# Reading a nanobody interface, one mutant at a time

The starting design is a 116-residue nanobody modelled against a polyhydroxyalkanoic acid system protein from Pseudomonadota.

Target sequence: MADLHILREHSLGFAAARKIAFQWAEQAEQDFDMECTYVEGEGLDEVIFKRSGVSGMLQVSDSKFELSAKLGFLLGAFKDKIEAEIVKNLDQLLKPKAAAKAGAKKK

Starting nanobody: EVQLVESGGGLVQAGGSLRLSCAASGSIFSISFMGWYRQAPGKQRVVVASIRDYEQEQYSNSVKGRFTISRDNAKNTVYLQMNSLKPEDTAVYYCWLLLGGSKFYWGQGTQVTVSS

Backbone model:
């Protein structure tokens, strides 16, 4: 059973959603030293991510982002920190349309 | 250490069926995800299907309705039932699995060739 399971629905369209998933994978490599493998499909892409003590998959489709991770050998505050950063990074990329910092992207 | 052995590939005429199997052996602690990717000659490896530890199945649109992924946890085996095969399904099919503790394993692949 996965230790972390995150589901986020979206109506961005698949092209925009896969761009976000790719950005997520790049940030995970840069910020958390994860090894990420991006595999494309028709209407379903998968990002395999792993590092010492962490393994998981981000699946992206035209309607949702779904992330599942095992944090199996991590305990205590270190596990909590990793979990929080994964959730935070995904949620930052999926911010509601009215993101204050990105005010120049529309209107 | 974990070893993956695919079987069930071969040559089949369009419209036919094949069932791929992938058995995992070795020091298997727990399996979270299992799935299939495929690689046609000169092309990138692409998603075919995956199955989660909750037995939720996901499929690439190109195979949805024709292929069915399943797993037998007692045998540490994942299957891919491929029906209504088309020439564009010709590829090397790789099973994979993701274990707890950040270990990702690939099989050696099994060739599927669909003739018209």
């Amino acid at each position: 059973m996965a230790d972390l399971h995150i589901l986020r629905e979206h109506s961005l369209g698949f092209a925009a959603a896969r761009k976000i998933a790719f950005q997520w994978a790049e940030q995970a490599e840069q910020d958390f030293d994860m090894e990420c493998t991006y595999v494309e499909g028709e209407g379903l892409d998968e990002v395999i991510f792993k590092r010492s003590g962490v393994s998981g998959m981000l699946q992206v489709s035209d309607s949702k982002f779904e992330l599942s991770a095992k944090l199996g050998f991590l305990l205590g505050a270190f596990k909590d920190k990793i979990e929080a950063e994964i959730v935070k990074n995904l949620d930052q990329l999926l911010k509601p349309k009215a993101a204050a910092k990105a005010g120049a992207k529309k209107k | 250490e974990v070893q993956l052995v695919e079987s069930g590939g071969g040559l089949v005429q369009a419209g036919g069926s094949l069932r791929l199997s992938c058995a995992a052996s070795g020091s298997i602690f727990s399996i979270s995800f299992m799935g299939w990717y495929r690689q046609a000659p000169g092309k990138q490896r692409v998603v075919v299907a995956s199955i989660r530890d909750y037995e939720q199945e996901q499929y690439s649109n190109s195979v949805k309705g024709r292929f069915t992924i399943s797993r037998d946890n007692a045998k540490n085996t994942v299957y891919l039932q491929m029906n209504s095969l088309k020439p564009e399904d010709t590829a090397v099919y790789y099973c994979w699995l993701l274990l707890g503790g950040s270990k990702f394993y690939w099989g050696q692949g099994t060739q599927v060739t669909v003739s018209s």

The nanobody lies across the target's strands. CDR1 touches target Ser68 and Lys70, CDR2 reaches Met1, Gln59 and Glu66, and CDR3 covers Ile48 and Ser55 to Met57. Framework residues meet the stretch from target Val39 to Glu46. Numbering is sequential along each chain and follows no antibody scheme.

Nothing here was measured: every structure and outcome is a computed prediction. Each mutant is made from, and compared with, the best design so far, called the parent. Substitutions are always in the binder.

## 1. F33N + D53M

Here F33N + D53M sharply lowers predicted binding. In the parent, Phe33 of CDR1 rests against target Ser68, while Asp53 of CDR2 hydrogen-bonds to the backbone of target Met1. The mutant has no reliable pose, and either substitution could be responsible.

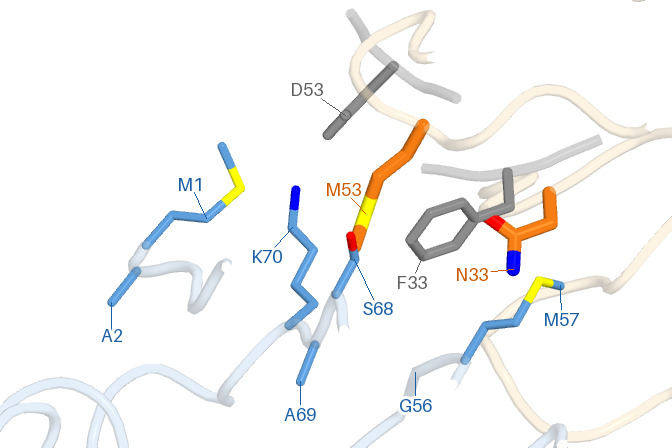
F33N + D53M near target Met1, Met57, Ser68 and Lys70, with old side chains gray, new ones orange and target residues blue. Here and below, any dashes link polar atoms that lie close in one sampled model; the text counts only contacts that most of the models share.

## 2. G101F

In a word, the prediction for G101F is neutral. Gly101 in CDR3 only grazes target Ser55, whereas phenylalanine reaches Leu71 and Gly72. Binder Asp53 also gains a salt bridge to target Lys70, and binder Gly100 a backbone hydrogen bond to Ser55. Extra contacts need not mean a better design, and the parent stays.

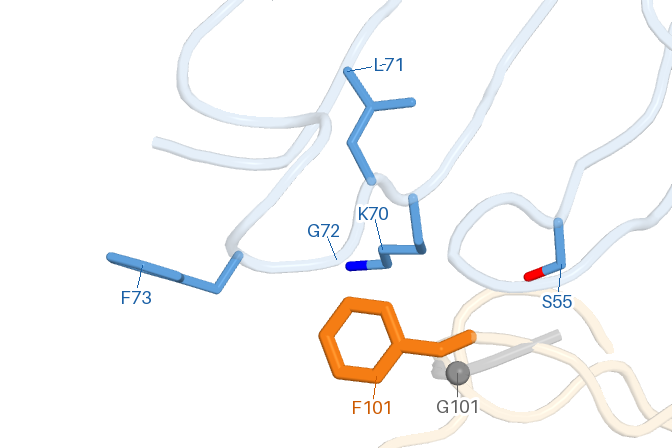
G101F beside target Ser55, Leu71 and Gly72.

## 3. Y54F

For Y54F, the prediction is essentially no change from the parent. Tyr54 in CDR2 lies against target Met1, and without its hydroxyl the ring hardly meets that residue. This contact seems to contribute little. Tyrosine is retained.

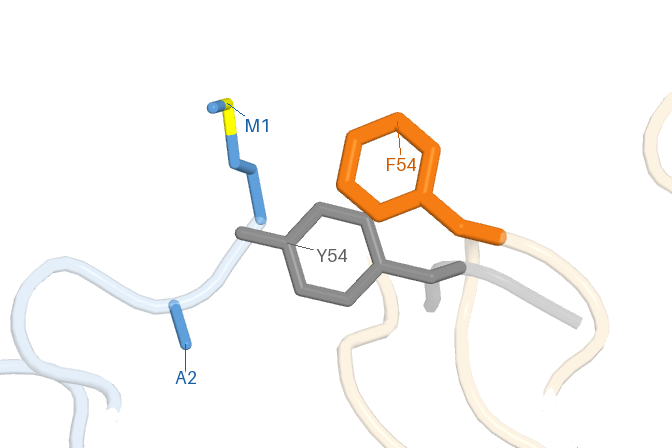
Y54F beside target Met1 and Ala2.

## 4. L98Y

The predicted effect of L98Y is weaker binding. Like leucine, tyrosine at this CDR3 position contacts target Ser55 and Gly56, and it adds hydrogen bonds to Ser55 and the Lys70 backbone. Those contacts do not explain the decline, though a larger, rigid side chain may fit less comfortably. Leucine stays.

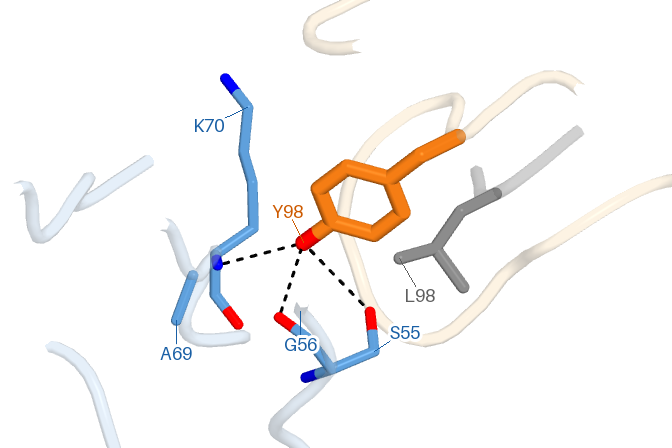
L98Y among target Ser55, Gly56, Ala69 and Lys70.

## 5. R52D + Q58S

Relative to the parent, R52D + Q58S is predicted to bind better. In CDR2, Arg52 forms a salt bridge with target Glu66 and hydrogen bonds to His5, Gln59 and Ser68; aspartate makes no lasting contact. Ser58 keeps glutamine's hydrogen bond to target Gln59 but gives up Leu44 and Glu66.

Elsewhere, binder Phe33 gains target Gly56, Asp53 pairs with target Lys70, and Tyr54 bonds to target Asp3, while Tyr37 loses target Glu46 and Ile48. Shorter side chains may let the nanobody settle differently, but neither substitution can be credited alone. Both pass into the new parent.

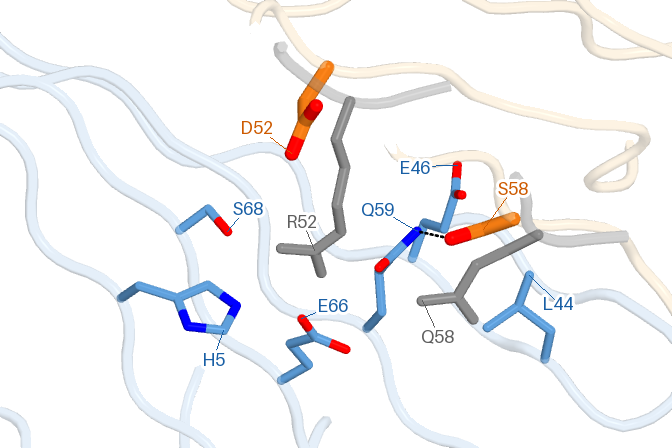
R52D + Q58S facing target His5, Leu44, Gln59, Glu66 and Ser68.

## 6. L98K

Here L98K causes a large drop in predicted binding. The parent's Leu98 sits against target Ile48, Ser55 and Gly56, and with lysine no dependable pose emerges. Burying a charge beside Ile48 is probably costly, so the mutant is discarded.

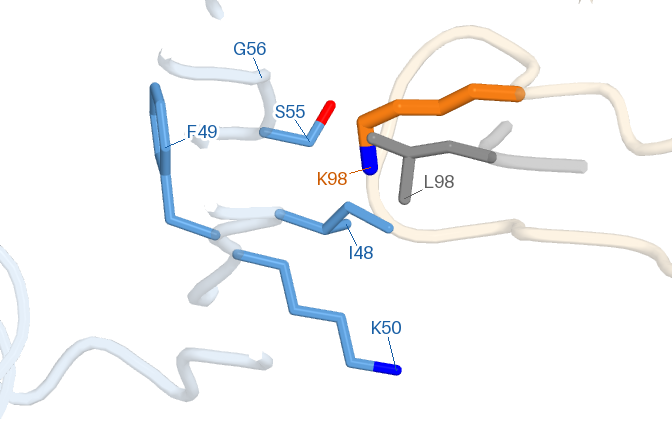
L98K near target Ile48, Lys50, Ser55 and Gly56.

## 7. S50D

The short verdict on S50D is much worse predicted binding. Ser50 in CDR2 hydrogen-bonds to target Glu46 and Gln59. Aspartate keeps the Gln59 bond but puts a negative charge next to Glu46, which likely repels it. Binder Phe33 and Trp96 also lose some packing. Serine stays.

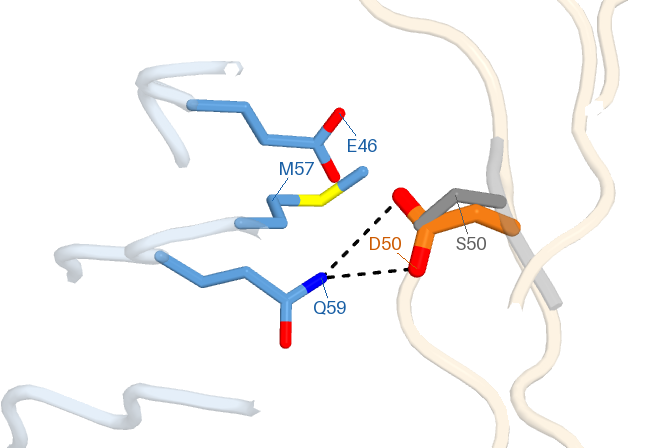
S50D beside target Glu46, Met57 and Gln59.

## 8. F33D

F33D registers as a large predicted regression from the parent. The Phe33 ring covers target Gly56, Met57 and Ser68, and the aspartate mutant finds no convincing pose. A small, charged group is presumably a poor cover for the greasy Met57 side chain. The parent stands.

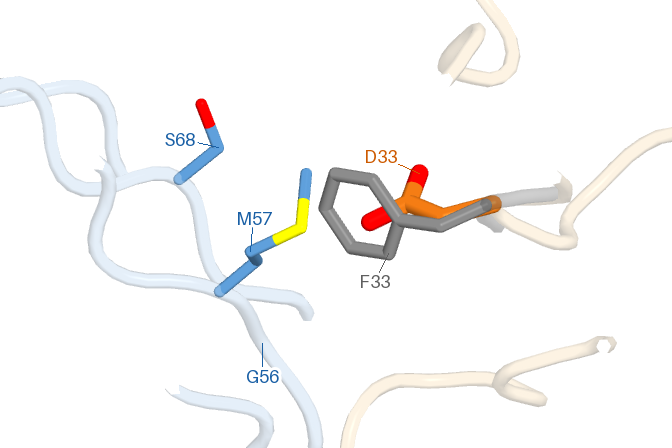
F33D, laid onto the parent's pose, near target Gly56, Met57 and Ser68.

## 9. S102G

The expected effect of S102G is stronger binding. Ser102 in CDR3 hydrogen-bonds to the backbone of target Arg51, while glycine only brushes Lys50, Arg51, Val54 and Ser55. Losing a bond does not explain a gain; perhaps glycine's flexibility lets the loop lie more easily against the target. This mutant becomes the parent.

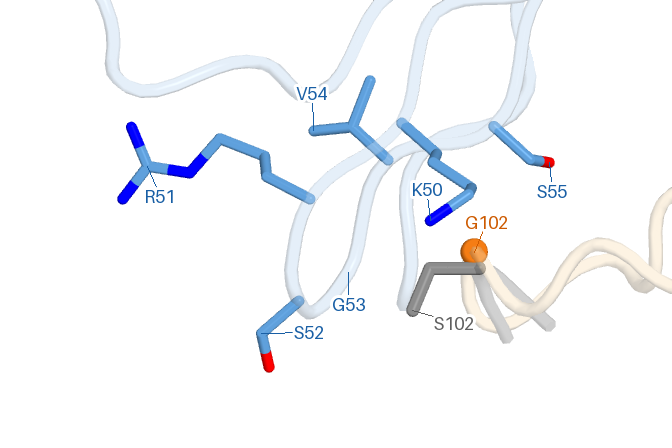
S102G beside target Lys50 through Ser55.

## 10. F33A + Y59P

Relative to the parent, F33A + Y59P is expected to bind far worse. Alanine removes the ring covering target Gly56, Met57 and Ser68. Tyr59 in CDR2 scarcely reaches target Leu44, but proline could distort the binder's backbone there. With no trustworthy pose, the two effects cannot be separated, and neither substitution is kept.

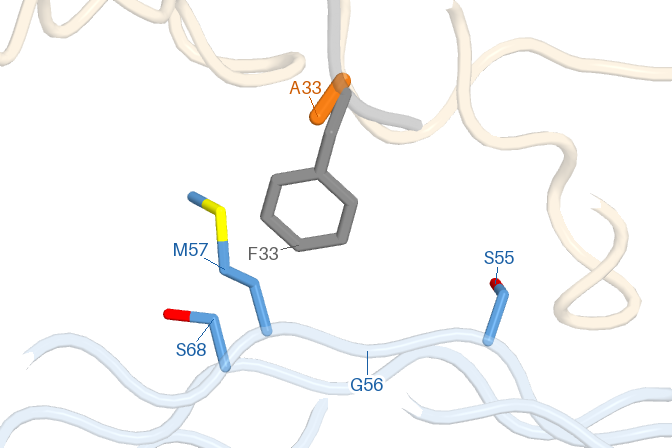
F33A, laid onto the parent's pose, near target Gly56, Met57 and Ser68.

## 11. S32F

Here S32F raises predicted binding. Ser32 in CDR1 contacts only target Lys70, whereas phenylalanine also spans Ala2, Ser55, Ser68 and Ala69. The ring plausibly fills space over these small side chains and leans on lysine's hydrocarbon stem. It is carried forward.

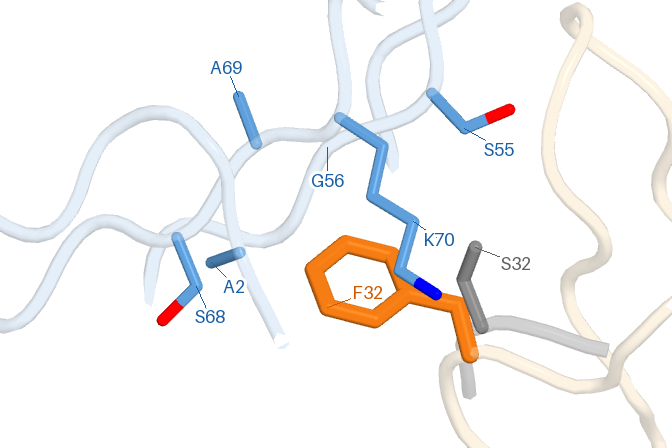
S32F among target Ala2, Ser55, Ser68, Ala69 and Lys70.

## 12. S58T

Summed up in a word, the modelled effect of S58T is neutral. Threonine preserves serine's hydrogen bond to target Gln59 and adds packing against Leu44 and Gln59, while binder Val47 loses target Gly41. Either small hydroxyl side chain seems acceptable, and the parent keeps serine.

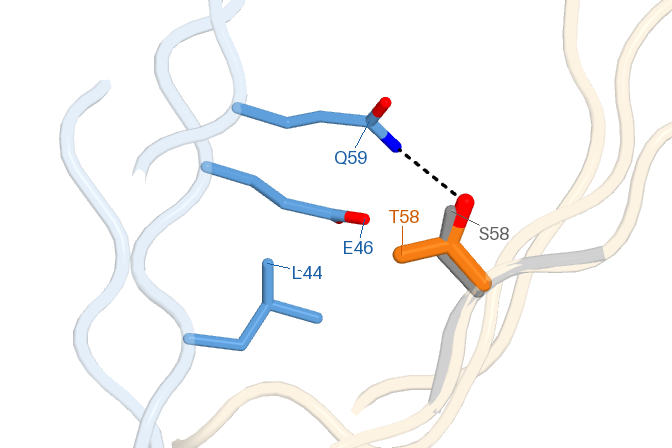
S58T beside target Leu44, Glu46 and Gln59.

## 13. F32W

F32W comes out as a predicted step back from the parent. Tryptophan keeps phenylalanine's contacts and adds target Gly56. However, binder Asp53 loses its salt bridge to target Lys70, and Leu98 and Val47 lose target Ser55 and Gly41, respectively. Despite new hydrogen bonds elsewhere, the larger ring may nudge the interface out of place. Phenylalanine stays.

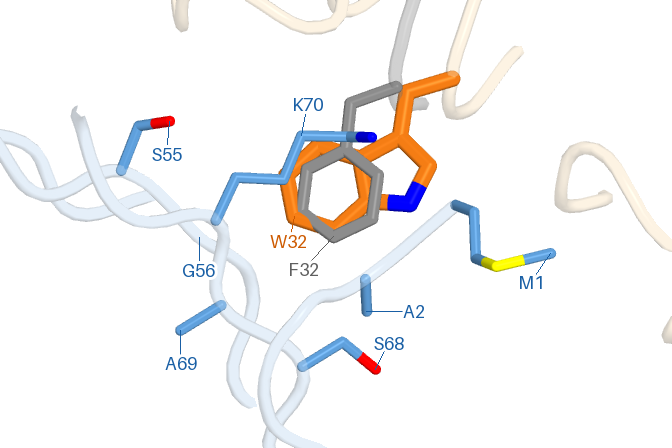
F32W among target Ala2, Ser55, Gly56, Ser68 and Lys70.

## 14. S30Y + S58D

The computed effect of S30Y + S58D is much weaker binding. In CDR1, Tyr30 packs against target Lys70, which serine barely reaches. Asp58 retains the hydrogen bond to target Gln59, but binder Gly101 loses its backbone bond to target Gly53. An acid near target Glu46 may be unfavorable, although this pair cannot establish that. Both are dropped.

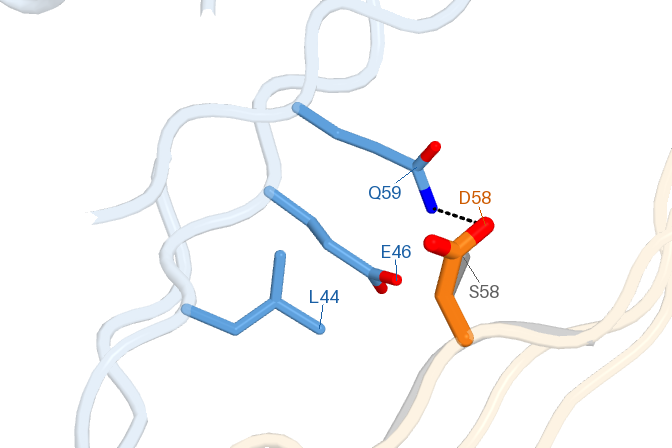
S58D beside target Leu44, Glu46 and Gln59.

## 15. F33S

Relative to the parent, F33S is predicted to bind worse. Phe33 rests on target Met57 and Ser68, while serine only skims Met57. The backbone bond from binder Gly101 to target Gly53 also disappears. Every mutant lacking this ring fares worse, which suggests that its nonpolar bulk matters. The ring stays.

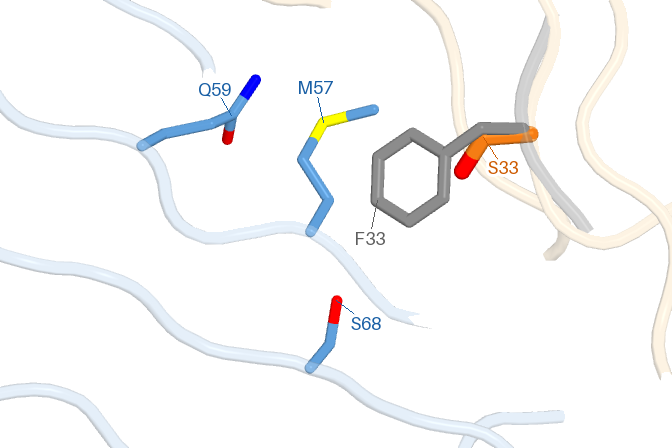
F33S near target Met57, Gln59 and Ser68.

## 16. S50R

Here S50R greatly lowers predicted binding. Arginine might seem a natural partner for target Glu46, yet it forms no salt bridge and loses serine's hydrogen bond to that residue. It packs against target Met57 and Gln59, still bonding to Gln59, and the Gly101 backbone bond is again lost. Since both charges fail, this site probably needs something small and neutral. The parent is unchanged.

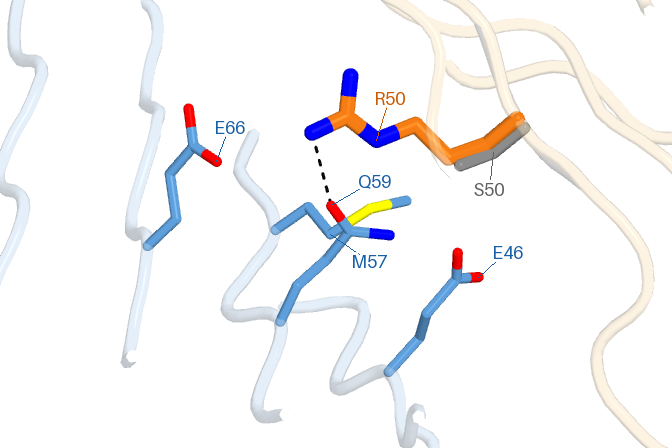
S50R near target Glu46, Met57, Gln59 and Glu66.

## What this target wants from a binder

The best design is mutant 11, carrying S32F + R52D + Q58S + S102G. It has a confidently modelled interface and is predicted to bind far better than the start.

Final nanobody: EVQLVESGGGLVQAGGSLRLSCAASGSIFSIFFMGWYRQAPGKQRVVVASIDDYEQESYSNSVKGRFTISRDNAKNTVYLQMNSLKPEDTAVYYCWLLLGGGKFYWGQGTQVTVSS

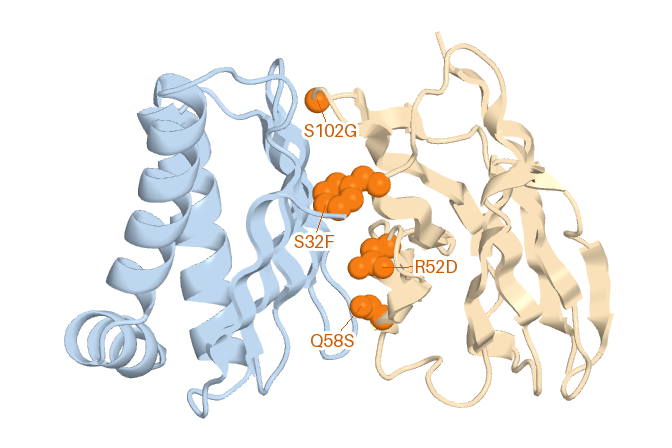
The final complex, with the target pale blue, the binder pale orange and the side chains that differ from the start as orange spheres.

The predictions favor a nonpolar cover over the target's strands: binder Phe32 against Ser68 to Lys70, Phe33 against Met57 and Ser68, and Leu98 against Ile48, Ser55 and Gly56. Binder Trp96, Phe104, Tyr37 and Val47 extend this packing, though none was varied.

Facing target Glu46 and Gln59, they favor small hydroxyl side chains: serine at binder position 50, and serine or threonine at 58. Aspartate at 52 is supported only together with Ser58, and binder Asp53 pairs with target Lys70. In CDR3 they favor glycine at 102, in a loop whose backbone hydrogen-bonds to target Gly53 and Ser55.

They disfavor small or charged replacements for Phe33, lysine or tyrosine at 98, aspartate or arginine at 50, and tryptophan at 32. Throughout, a side chain's fit appears to matter more than how many contacts it adds.